A surface that mixes hydrophobic side chains, charged groups and exposed backbone poses a chemical problem for any binder. Covering the nonpolar parts is favorable, but each polar group buried along with them gives up water and needs a new partner. The surface considered here belongs to a DUF503 domain-containing protein from Calditerrivibrio nitroreducens, and the binder is a nanobody, numbered sequentially along its chain rather than by an antibody scheme. All structures and effects are computed predictions, with no experiment to confirm them.

Target sequence: MLIGSLLLKMNIPAARTLKDKRSVINSLKAKLRNKFNVSVAEVGDKDFWQSAEIAIVVVGDESALIDSQLQEVIKFVENTRDAFIVDIQQEIF

Starting nanobody: EVQLQASGGGLVQAGGSLRLSCAASRSIAGFLSSGWYRQAPGKQRELVASIKSSGGTYYPDSVKGRFAISRDNAENTVYLQMNSLKPEDTAVYYCNTLSASRGSFWGQGTQVTVSS

Predicted structure:
């Protein structure tokens, strides 16, 4: 059993309130769950309206397949127009 | 390892222009994106421009039409052209470049001060 993890630090430059940020982040989480077989949660910067940390986790049995899935997730998030990736940390263990 | 060196800041009168440069120590052509951020005292760092490897750009409304990001792959350099500068643009400006596999690399800040 292998676990792929992805920690995305995000910027939401148009957000002016926590409600604005939550709308953007909740939409992104829903899109990720709909397109990928992943677990996703906001895990940091919850009190900041222009910043969020999003964790994404997948399970599998081959590291090459997990890496491919995480790269597709990264590409999907990179195409989002209202949230921007500031930093990426990923592991397979 | 990628080292980024930001330069081109300084003191400028309102309405003036500056061009910031972010030189990379090696090729960044395969990276996902590069960006410019700014941070004024007591405020959070905010994105002011980004450019994807595909060439797509983004600007928040506060700078749209005044700032332009560009990339010169032959020089491994990302630029920020800042026109029609306002006192509220005063901040330390930081550049970054984002690798999918290795995360973000940041330059040291360059001070931009816009006097009225």

The site includes a target helix carrying Gln71, Ile74 and Glu78, a loop from Thr80 to Ala83, a strand running from Phe84 through Gln90, and the nearby Asn11, Pro13 and Arg16. At the outset, the nanobody's CDR3 lies along the strand, its CDR2 reaches target Glu78, Pro13 and Phe84, and its framework touches target Phe48, Phe84 and Val86. Every mutation is made in the nanobody, and each design is compared with the template, meaning the best design up to that point.

The first design, Ala100→Ser, leaves predicted affinity essentially unchanged. In CDR3, Ala100 only grazes target Gln71, Ile74, Ile88 and Gln90, and the added hydroxyl forms a hydrogen bond to Gln71. The new bond may simply repay the cost of removing water from the hydroxyl. The starting nanobody remains the template.

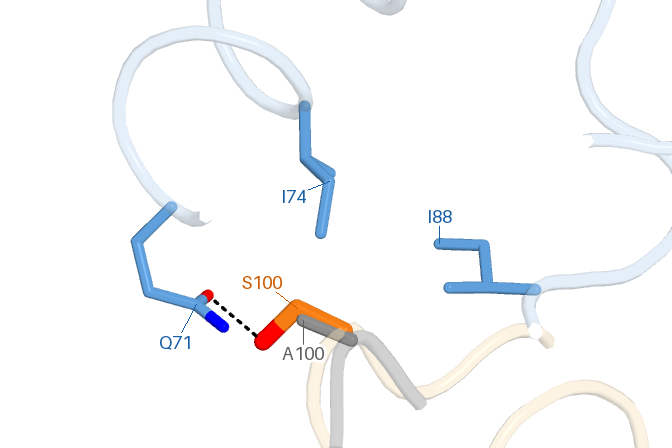
Ala100→Ser beside target Gln71, Ile74 and Ile88, with the old side chain in gray, the new one in orange and the target's residues in blue. Only one of the repeated predictions is pictured each time, with dashes for its possible hydrogen bonds; the text goes by what most predictions agree on, which may be fewer bonds.

Leu98→Asp is predicted to weaken binding severely. Leu98, also in CDR3, rests against target Ile85, Asp87 and Ile88, whereas the variant cannot be placed reliably on the target. A carboxylate is a poor match for isoleucines and would also face the negative charge of Asp87, so both lost packing and repulsion are plausible causes.

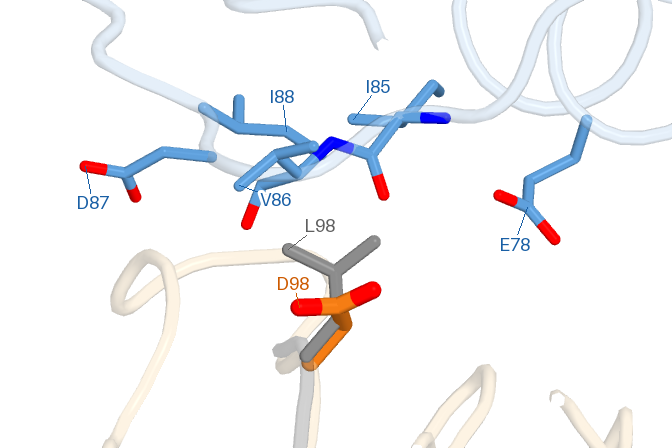
Leu98→Asp laid onto the template's pose, with target Glu78 and Ile85 through Ile88.

With Leu32→Phe + Lys52→Arg + Ser104→Gly, predicted affinity falls. In the template, Leu32 of CDR1 brushes target Ile74, Glu78 and Ile88, and Lys52 of CDR2 donates a hydrogen bond to the backbone of Glu78. Ser104 of CDR3 lies against target Asp87 and hydrogen-bonds to both it and the Val86 backbone. Glycine would remove the serine hydroxyl and loosen the loop, but the variant's position is uncertain and no single mutation can be blamed.

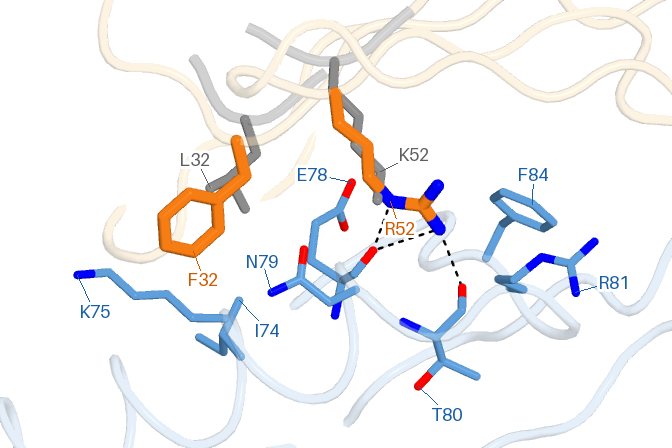
Lys52→Arg and Leu32→Phe near target Ile74, Lys75, Glu78 and Phe84.

Tyr58→Phe + Ala100→Asn + Gly103→Pro is predicted to bind far more weakly. Tyr58 of CDR2 covers target Pro13 and Phe84, while Ala100 and Gly103 make only glancing contact, the latter with target Asp87 and Ile88. No dependable arrangement emerges for the variant. Phenylalanine preserves the ring at 58, whereas proline sharply restricts the CDR3 backbone, making it a reasonable but unproven suspect.

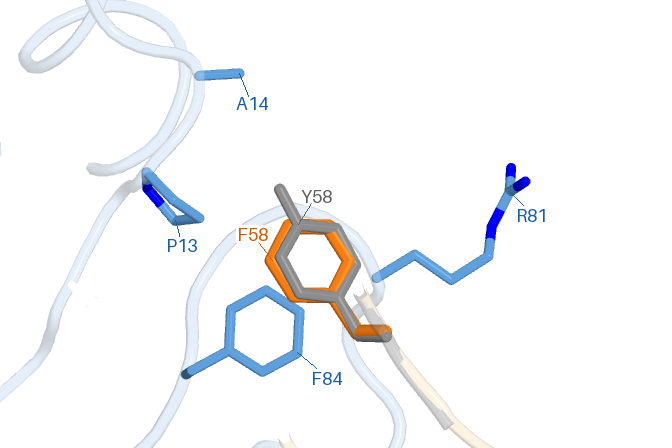
Tyr58→Phe superimposed on the template's pose, with target Pro13, Ala14, Arg81 and Phe84.

Gly103→Ser on its own brings a steep fall in predicted affinity. The glycine's faint contact with target Asp87 and Ile88 does little to explain this, and the variant has no well-defined binding mode to inspect. Since serine fares badly here, as does the design containing proline, the loop may need a backbone conformation or a close fit that only glycine allows.

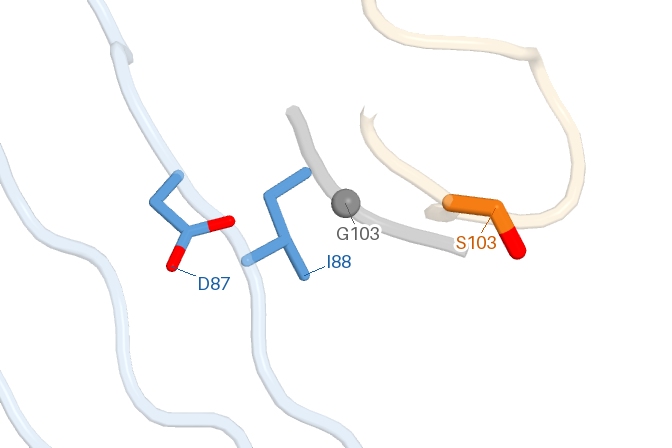
Gly103→Ser next to target Asp87 and Ile88.

Leu32→Phe + Ser33→Gly + Lys52→Arg is predicted to weaken binding. Phe32 spreads over target Ile74, Lys75 and Glu78, and Gly33 makes a backbone hydrogen bond to Glu78, which the serine only skimmed. Arg52 keeps the bond to the Glu78 backbone, adds one to the Thr80 backbone and leans on Glu78 and Phe84. Nanobody Ser53 also bonds to Glu78, and framework Asp61 forms a salt bridge with target Arg16.

Against these gains, nanobody Leu98 loses contact with target Asp87, and Ser104 loses its bond to the Val86 backbone. A closer fit on the helix may come at the expense of the strand.

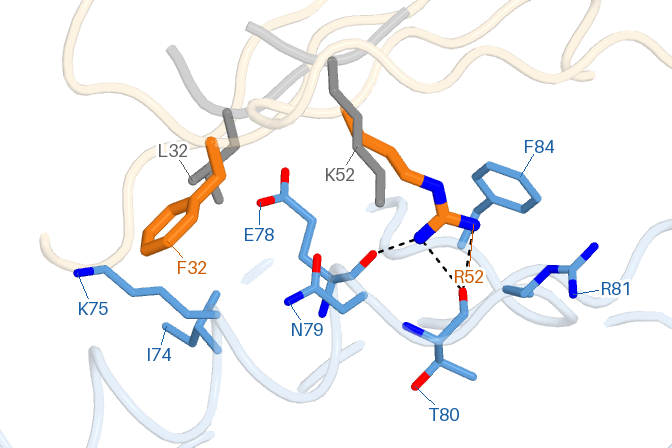
Lys52→Arg and Leu32→Phe with target Ile74, Lys75, Glu78, Thr80 and Phe84.

Predicted affinity falls with Ser33→Asn + Ser104→Leu. Ser33 has only marginal contact with target Glu78, but Ser104 ties CDR3 to target Val86 and Asp87, and leucine has no hydroxyl with which to hydrogen-bond. That loss could matter, although the variant's placement is too uncertain to separate the two mutations.

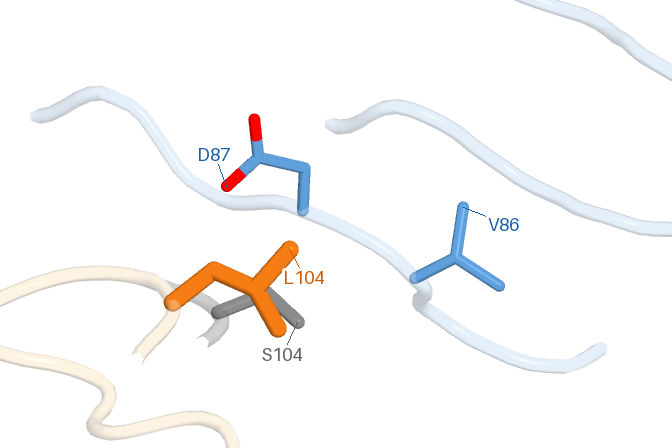
Ser104→Leu alongside target Val86 and Asp87.

The design Ser99→Ala is predicted to bind more weakly. Ser99 scarcely reaches target Ile88, and the alanine variant settles into no clear position, so the contacts offer little explanation. The hydroxyl may help to hold CDR3 in shape.

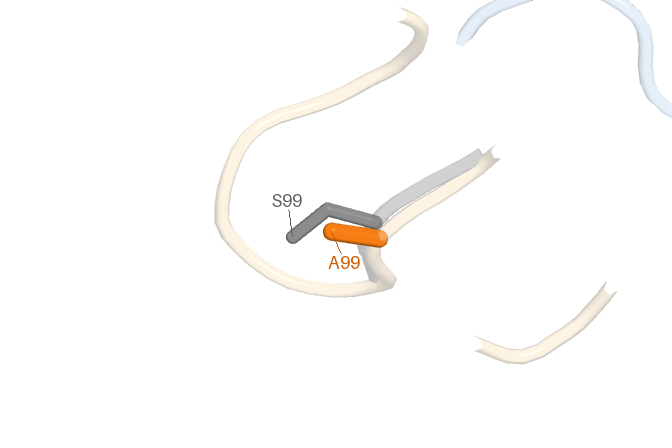
Ser99→Ala, with no target residue close enough to be drawn.

Tyr58→Gln + Ala100→Ser lowers predicted affinity. Gln58 stays against target Phe84 and hydrogen-bonds to the Arg81 backbone, but gives up the tyrosine's contact with Pro13. Ser100 again bonds to target Gln71 and now sits against Ile74. Because Ala100→Ser is neutral alone, the loss probably comes from position 58, where a flexible amide replaces a broad ring in this setting.

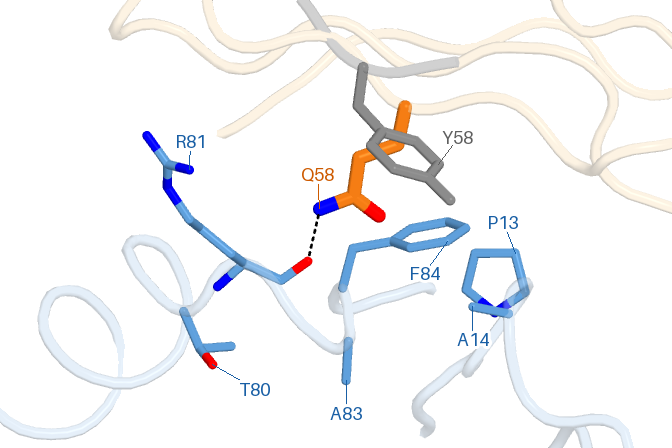
Tyr58→Gln among target Pro13, Arg81, Ala83 and Phe84.

Leu98→Tyr + Ala100→Arg is predicted to weaken binding greatly. Both mutations put larger side chains into CDR3, where Leu98 already fits against target Ile85, Asp87 and Ile88, and Ala100 lies just short of the helix. Crowding is a likely reason, though the lack of a trustworthy complex leaves each mutation's share unknown.

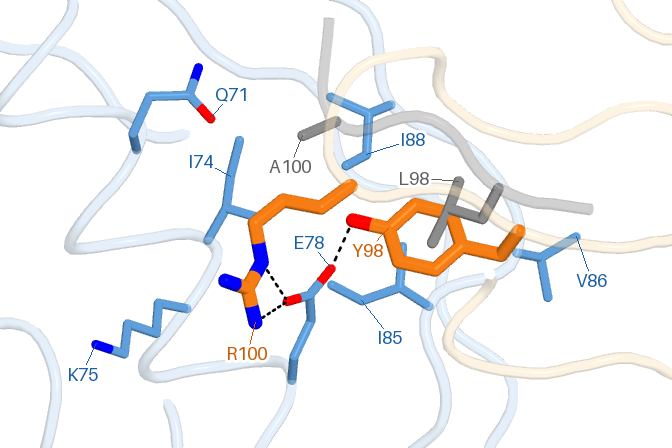
Leu98→Tyr and Ala100→Arg with target Gln71, Ile74, Glu78, Ile85 and Ile88.

Gly56→Glu + Tyr58→Gln + Ser104→Leu is predicted to bind more tightly. Where Gly56 of CDR2 makes no lasting contact, Glu56 lies along target Arg81 and Phe84 and hydrogen-bonds to the backbone of Asp82, despite approaching that residue's negative charge. Gln58 this time retains the tyrosine's contacts with both Pro13 and Phe84. Leu104 gives up the serine's hydrogen bonds but stays against target Asp87, which Leu98 no longer contacts. Nanobody Lys52 gains packing against target Glu78 and a bond to the Ala83 backbone.

The mutations at 58 and 104 have each appeared in a less favorable design, so Glu56 is a tempting explanation, but it is not tested alone. All three are carried forward in the new template.

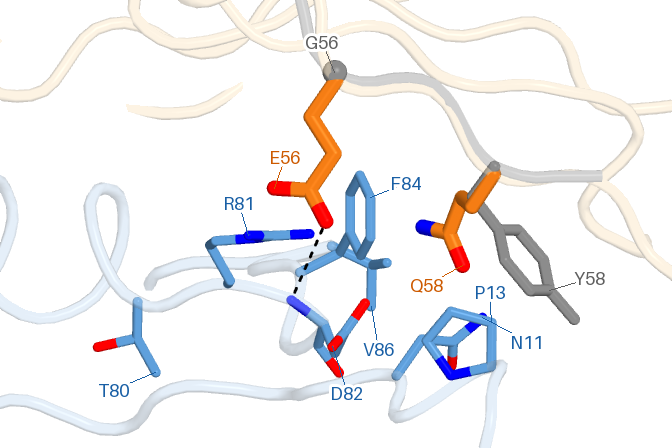
Tyr58→Gln and Gly56→Glu with target Pro13, Arg81, Asp82 and Phe84, the previous binder being laid onto the new pose.

Leu32→Arg makes predicted affinity fall sharply. In this template Leu32 rests on target Glu78, and an arginine might be expected to pair with that acid, yet no convincing complex results. Target Ile74 and Lys75 are also close, and a long cationic side chain may suit neither the nonpolar residue nor the positive one.

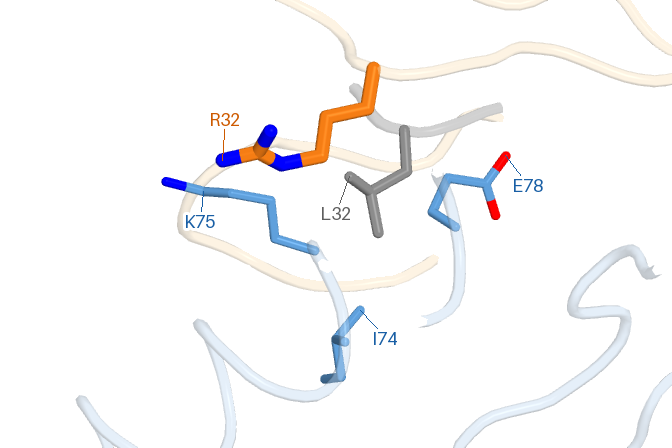
Leu32→Arg facing target Ile74, Lys75 and Glu78.

Leu104→Glu is predicted to weaken binding. The leucine's contact with target Asp87 gives way to a close approach between carboxylates. Repulsion is the natural inference, and unlike Glu56, this glutamate gains no hydrogen bond to offset it.

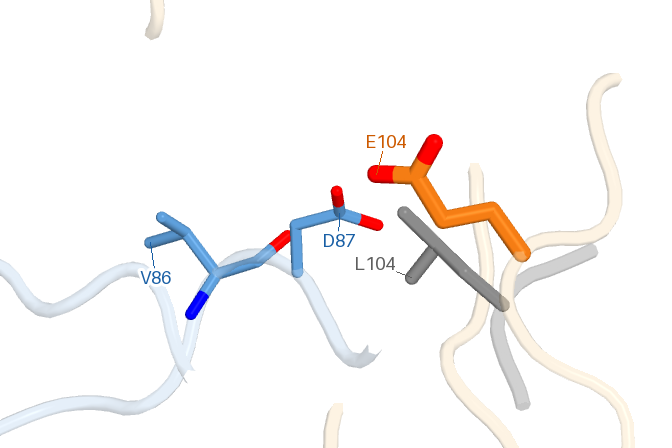
Leu104→Glu near target Val86 and Asp87.

Lys52→Gln + Gln58→Thr + Leu104→Tyr is predicted to bind much more weakly. In the template, Lys52 hydrogen-bonds to the backbones of target Glu78, Thr80 and Ala83 while lying against Glu78 and Phe84. A shorter, neutral glutamine is unlikely to replace an ammonium group among these carbonyls. However, the contacts of Gln58 with target Pro13 and Phe84 and of Leu104 with Asp87 are also at stake, and the variant's binding mode is unresolved.

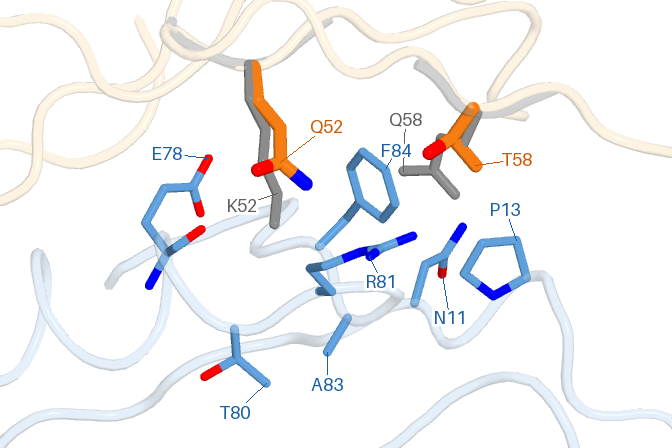
Lys52→Gln and Gln58→Thr overlaid on the template's pose, with target Pro13, Glu78, Thr80, Ala83 and Phe84.

With Leu32→Tyr, predicted affinity declines. The ring extends the leucine's contact with target Glu78 to Ile74 and Lys75, much as phenylalanine does, so lost contact does not account for the result. An aromatic ring here may be too bulky to let the rest of the nanobody sit at its best.

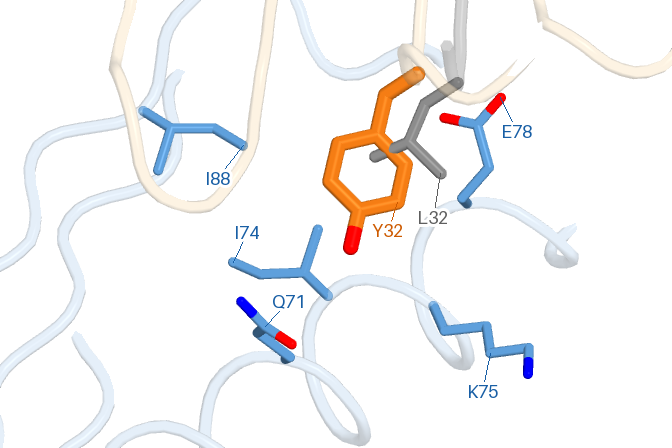
Leu32→Tyr with target Gln71, Ile74, Lys75, Glu78 and Ile88.

Ser33→Asn is predicted to strengthen binding. The serine merely skirts target Glu78 and Ile85, while the longer asparagine hydrogen-bonds to the Ile85 backbone, apparently anchoring CDR1 to the strand. Elsewhere, nanobody Ser53 bonds to target Glu78, Leu98 regains Asp87, and the backbone of Ala100 bonds to Gln90. This design becomes the template. Asn33 and Leu104 together are unfavorable in the starting nanobody, so their value seems to depend on the CDR2 mutations now present.

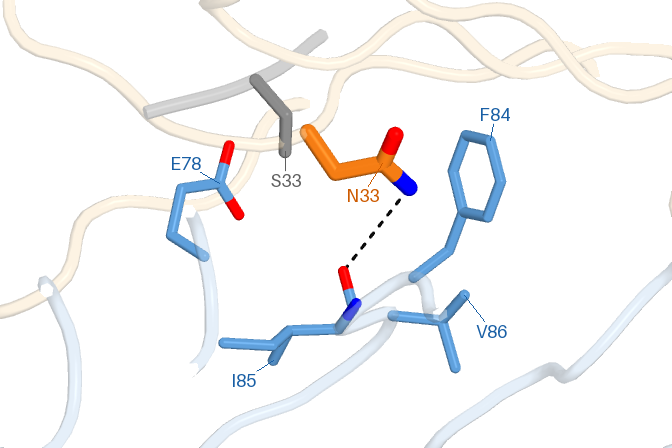
Ser33→Asn with target Glu78, Phe84, Ile85 and Val86.

Ser34→Gln + Ala100→Ser raises predicted affinity substantially. Ser100 keeps the alanine's contact with target Ile74 and its backbone bond to Gln90, and adds side-chain and backbone hydrogen bonds to Gln71. Nanobody Leu32 now reaches target Ile74, Gln58 bonds to Asn11, and Asn33 bonds to Glu78 as Ser53 lets go of it.

Neither serine nor glutamine at CDR1 position 34 contacts the target consistently, so any effect there is presumably indirect. Since Ala100→Ser is neutral in the starting nanobody, the gain may reflect Gln34, the altered surroundings of Ser100, or both. The two mutations join the template.

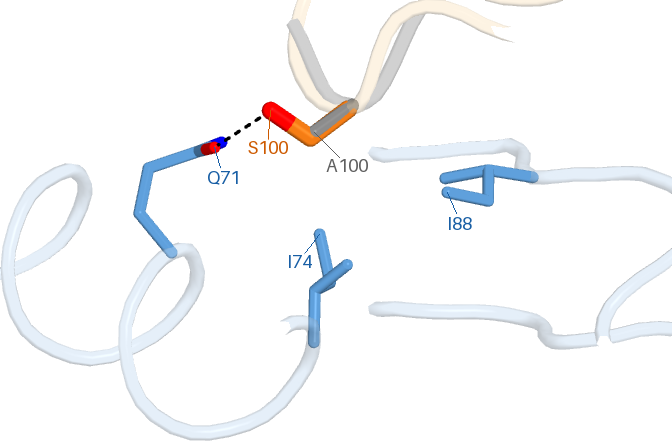
Ala100→Ser with target Gln71, Ile74 and Ile88.

Gln34→Met + Glu56→Thr + Gln58→Met is predicted to weaken binding markedly. Met34, like the glutamine, stays clear of the target. Thr56 makes only slight contact with target Arg81 and Phe84 and loses the bond to the Asp82 backbone. Met58 still covers target Pro13 and Phe84 but no longer bonds to Asn11.

Nanobody Ser50 gains contact with Phe84 and Lys64 moves away from the like charge of target Arg16, but Asp61 loses its salt bridge to Arg16 and Ser100 its bond to Gln90. The lost polar contacts plausibly outweigh the gains, though the three mutations cannot be judged separately.

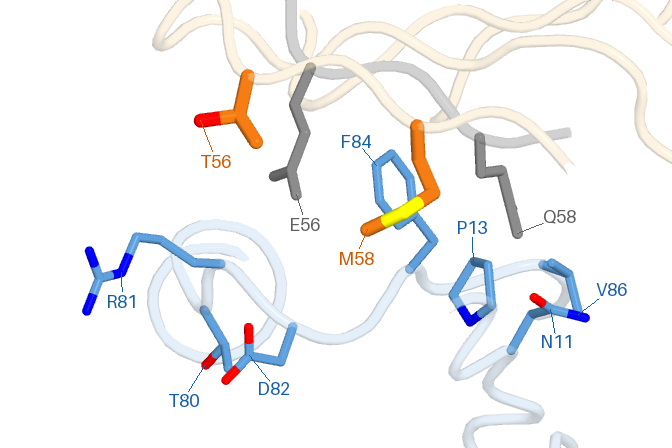
Gln58→Met and Glu56→Thr with target Asn11, Pro13, Arg81, Asp82 and Phe84.

The best design overall is therefore the template carrying Ser33→Asn + Ser34→Gln + Gly56→Glu + Tyr58→Gln + Ala100→Ser + Ser104→Leu. It is predicted to bind far more tightly than the starting nanobody, and its interface is modelled with confidence.

Final nanobody: EVQLQASGGGLVQAGGSLRLSCAASRSIAGFLNQGWYRQAPGKQRELVASIKSSGETQYPDSVKGRFAISRDNAENTVYLQMNSLKPEDTAVYYCNTLSSSRGLFWGQGTQVTVSS

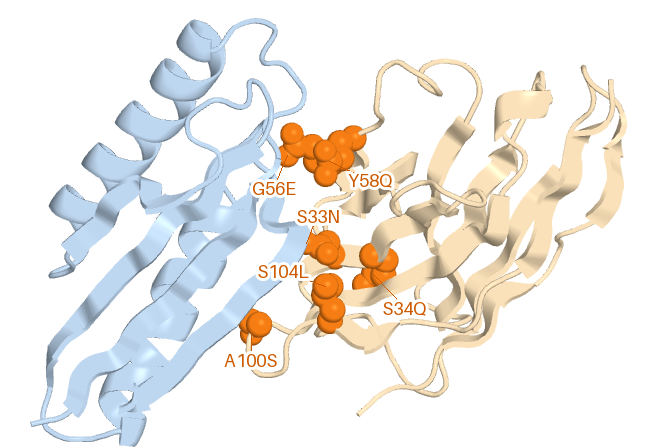
The final complex, with the target in pale blue, the nanobody in pale orange and the side chains that differ from the start as orange spheres.

For this target, the predictions favor moderately sized hydrophobic side chains surrounded by polar groups that reach the target's backbone. Nanobody Leu98 covers target Ile85 and Ile88, Leu32 covers Ile74 and Glu78, and Leu104 rests on Asp87. Around target Phe84, the favored combination is lysine at 52 for the backbone carbonyls, glutamate at 56 for the Arg81–Asp82 loop, and glutamine at 58 for Asn11 and Pro13. Asparagine at 33 bridges target Glu78 and the Ile85 backbone, a small serine at 100 engages Gln71 and Gln90, and Asp61 pairs with Arg16. Gln34, Ser99 and Gly103 are worth keeping despite little or no direct contact, although Gln34 is never tested alone.

The predictions disfavor acids at 98 or 104, beside target Asp87, as well as arginine or aromatic rings at 32, bulky residues at 98 and 100 together, and replacements for Gly103. They also favor keeping the successful mutations as a set, since several appear to help only in the company of others.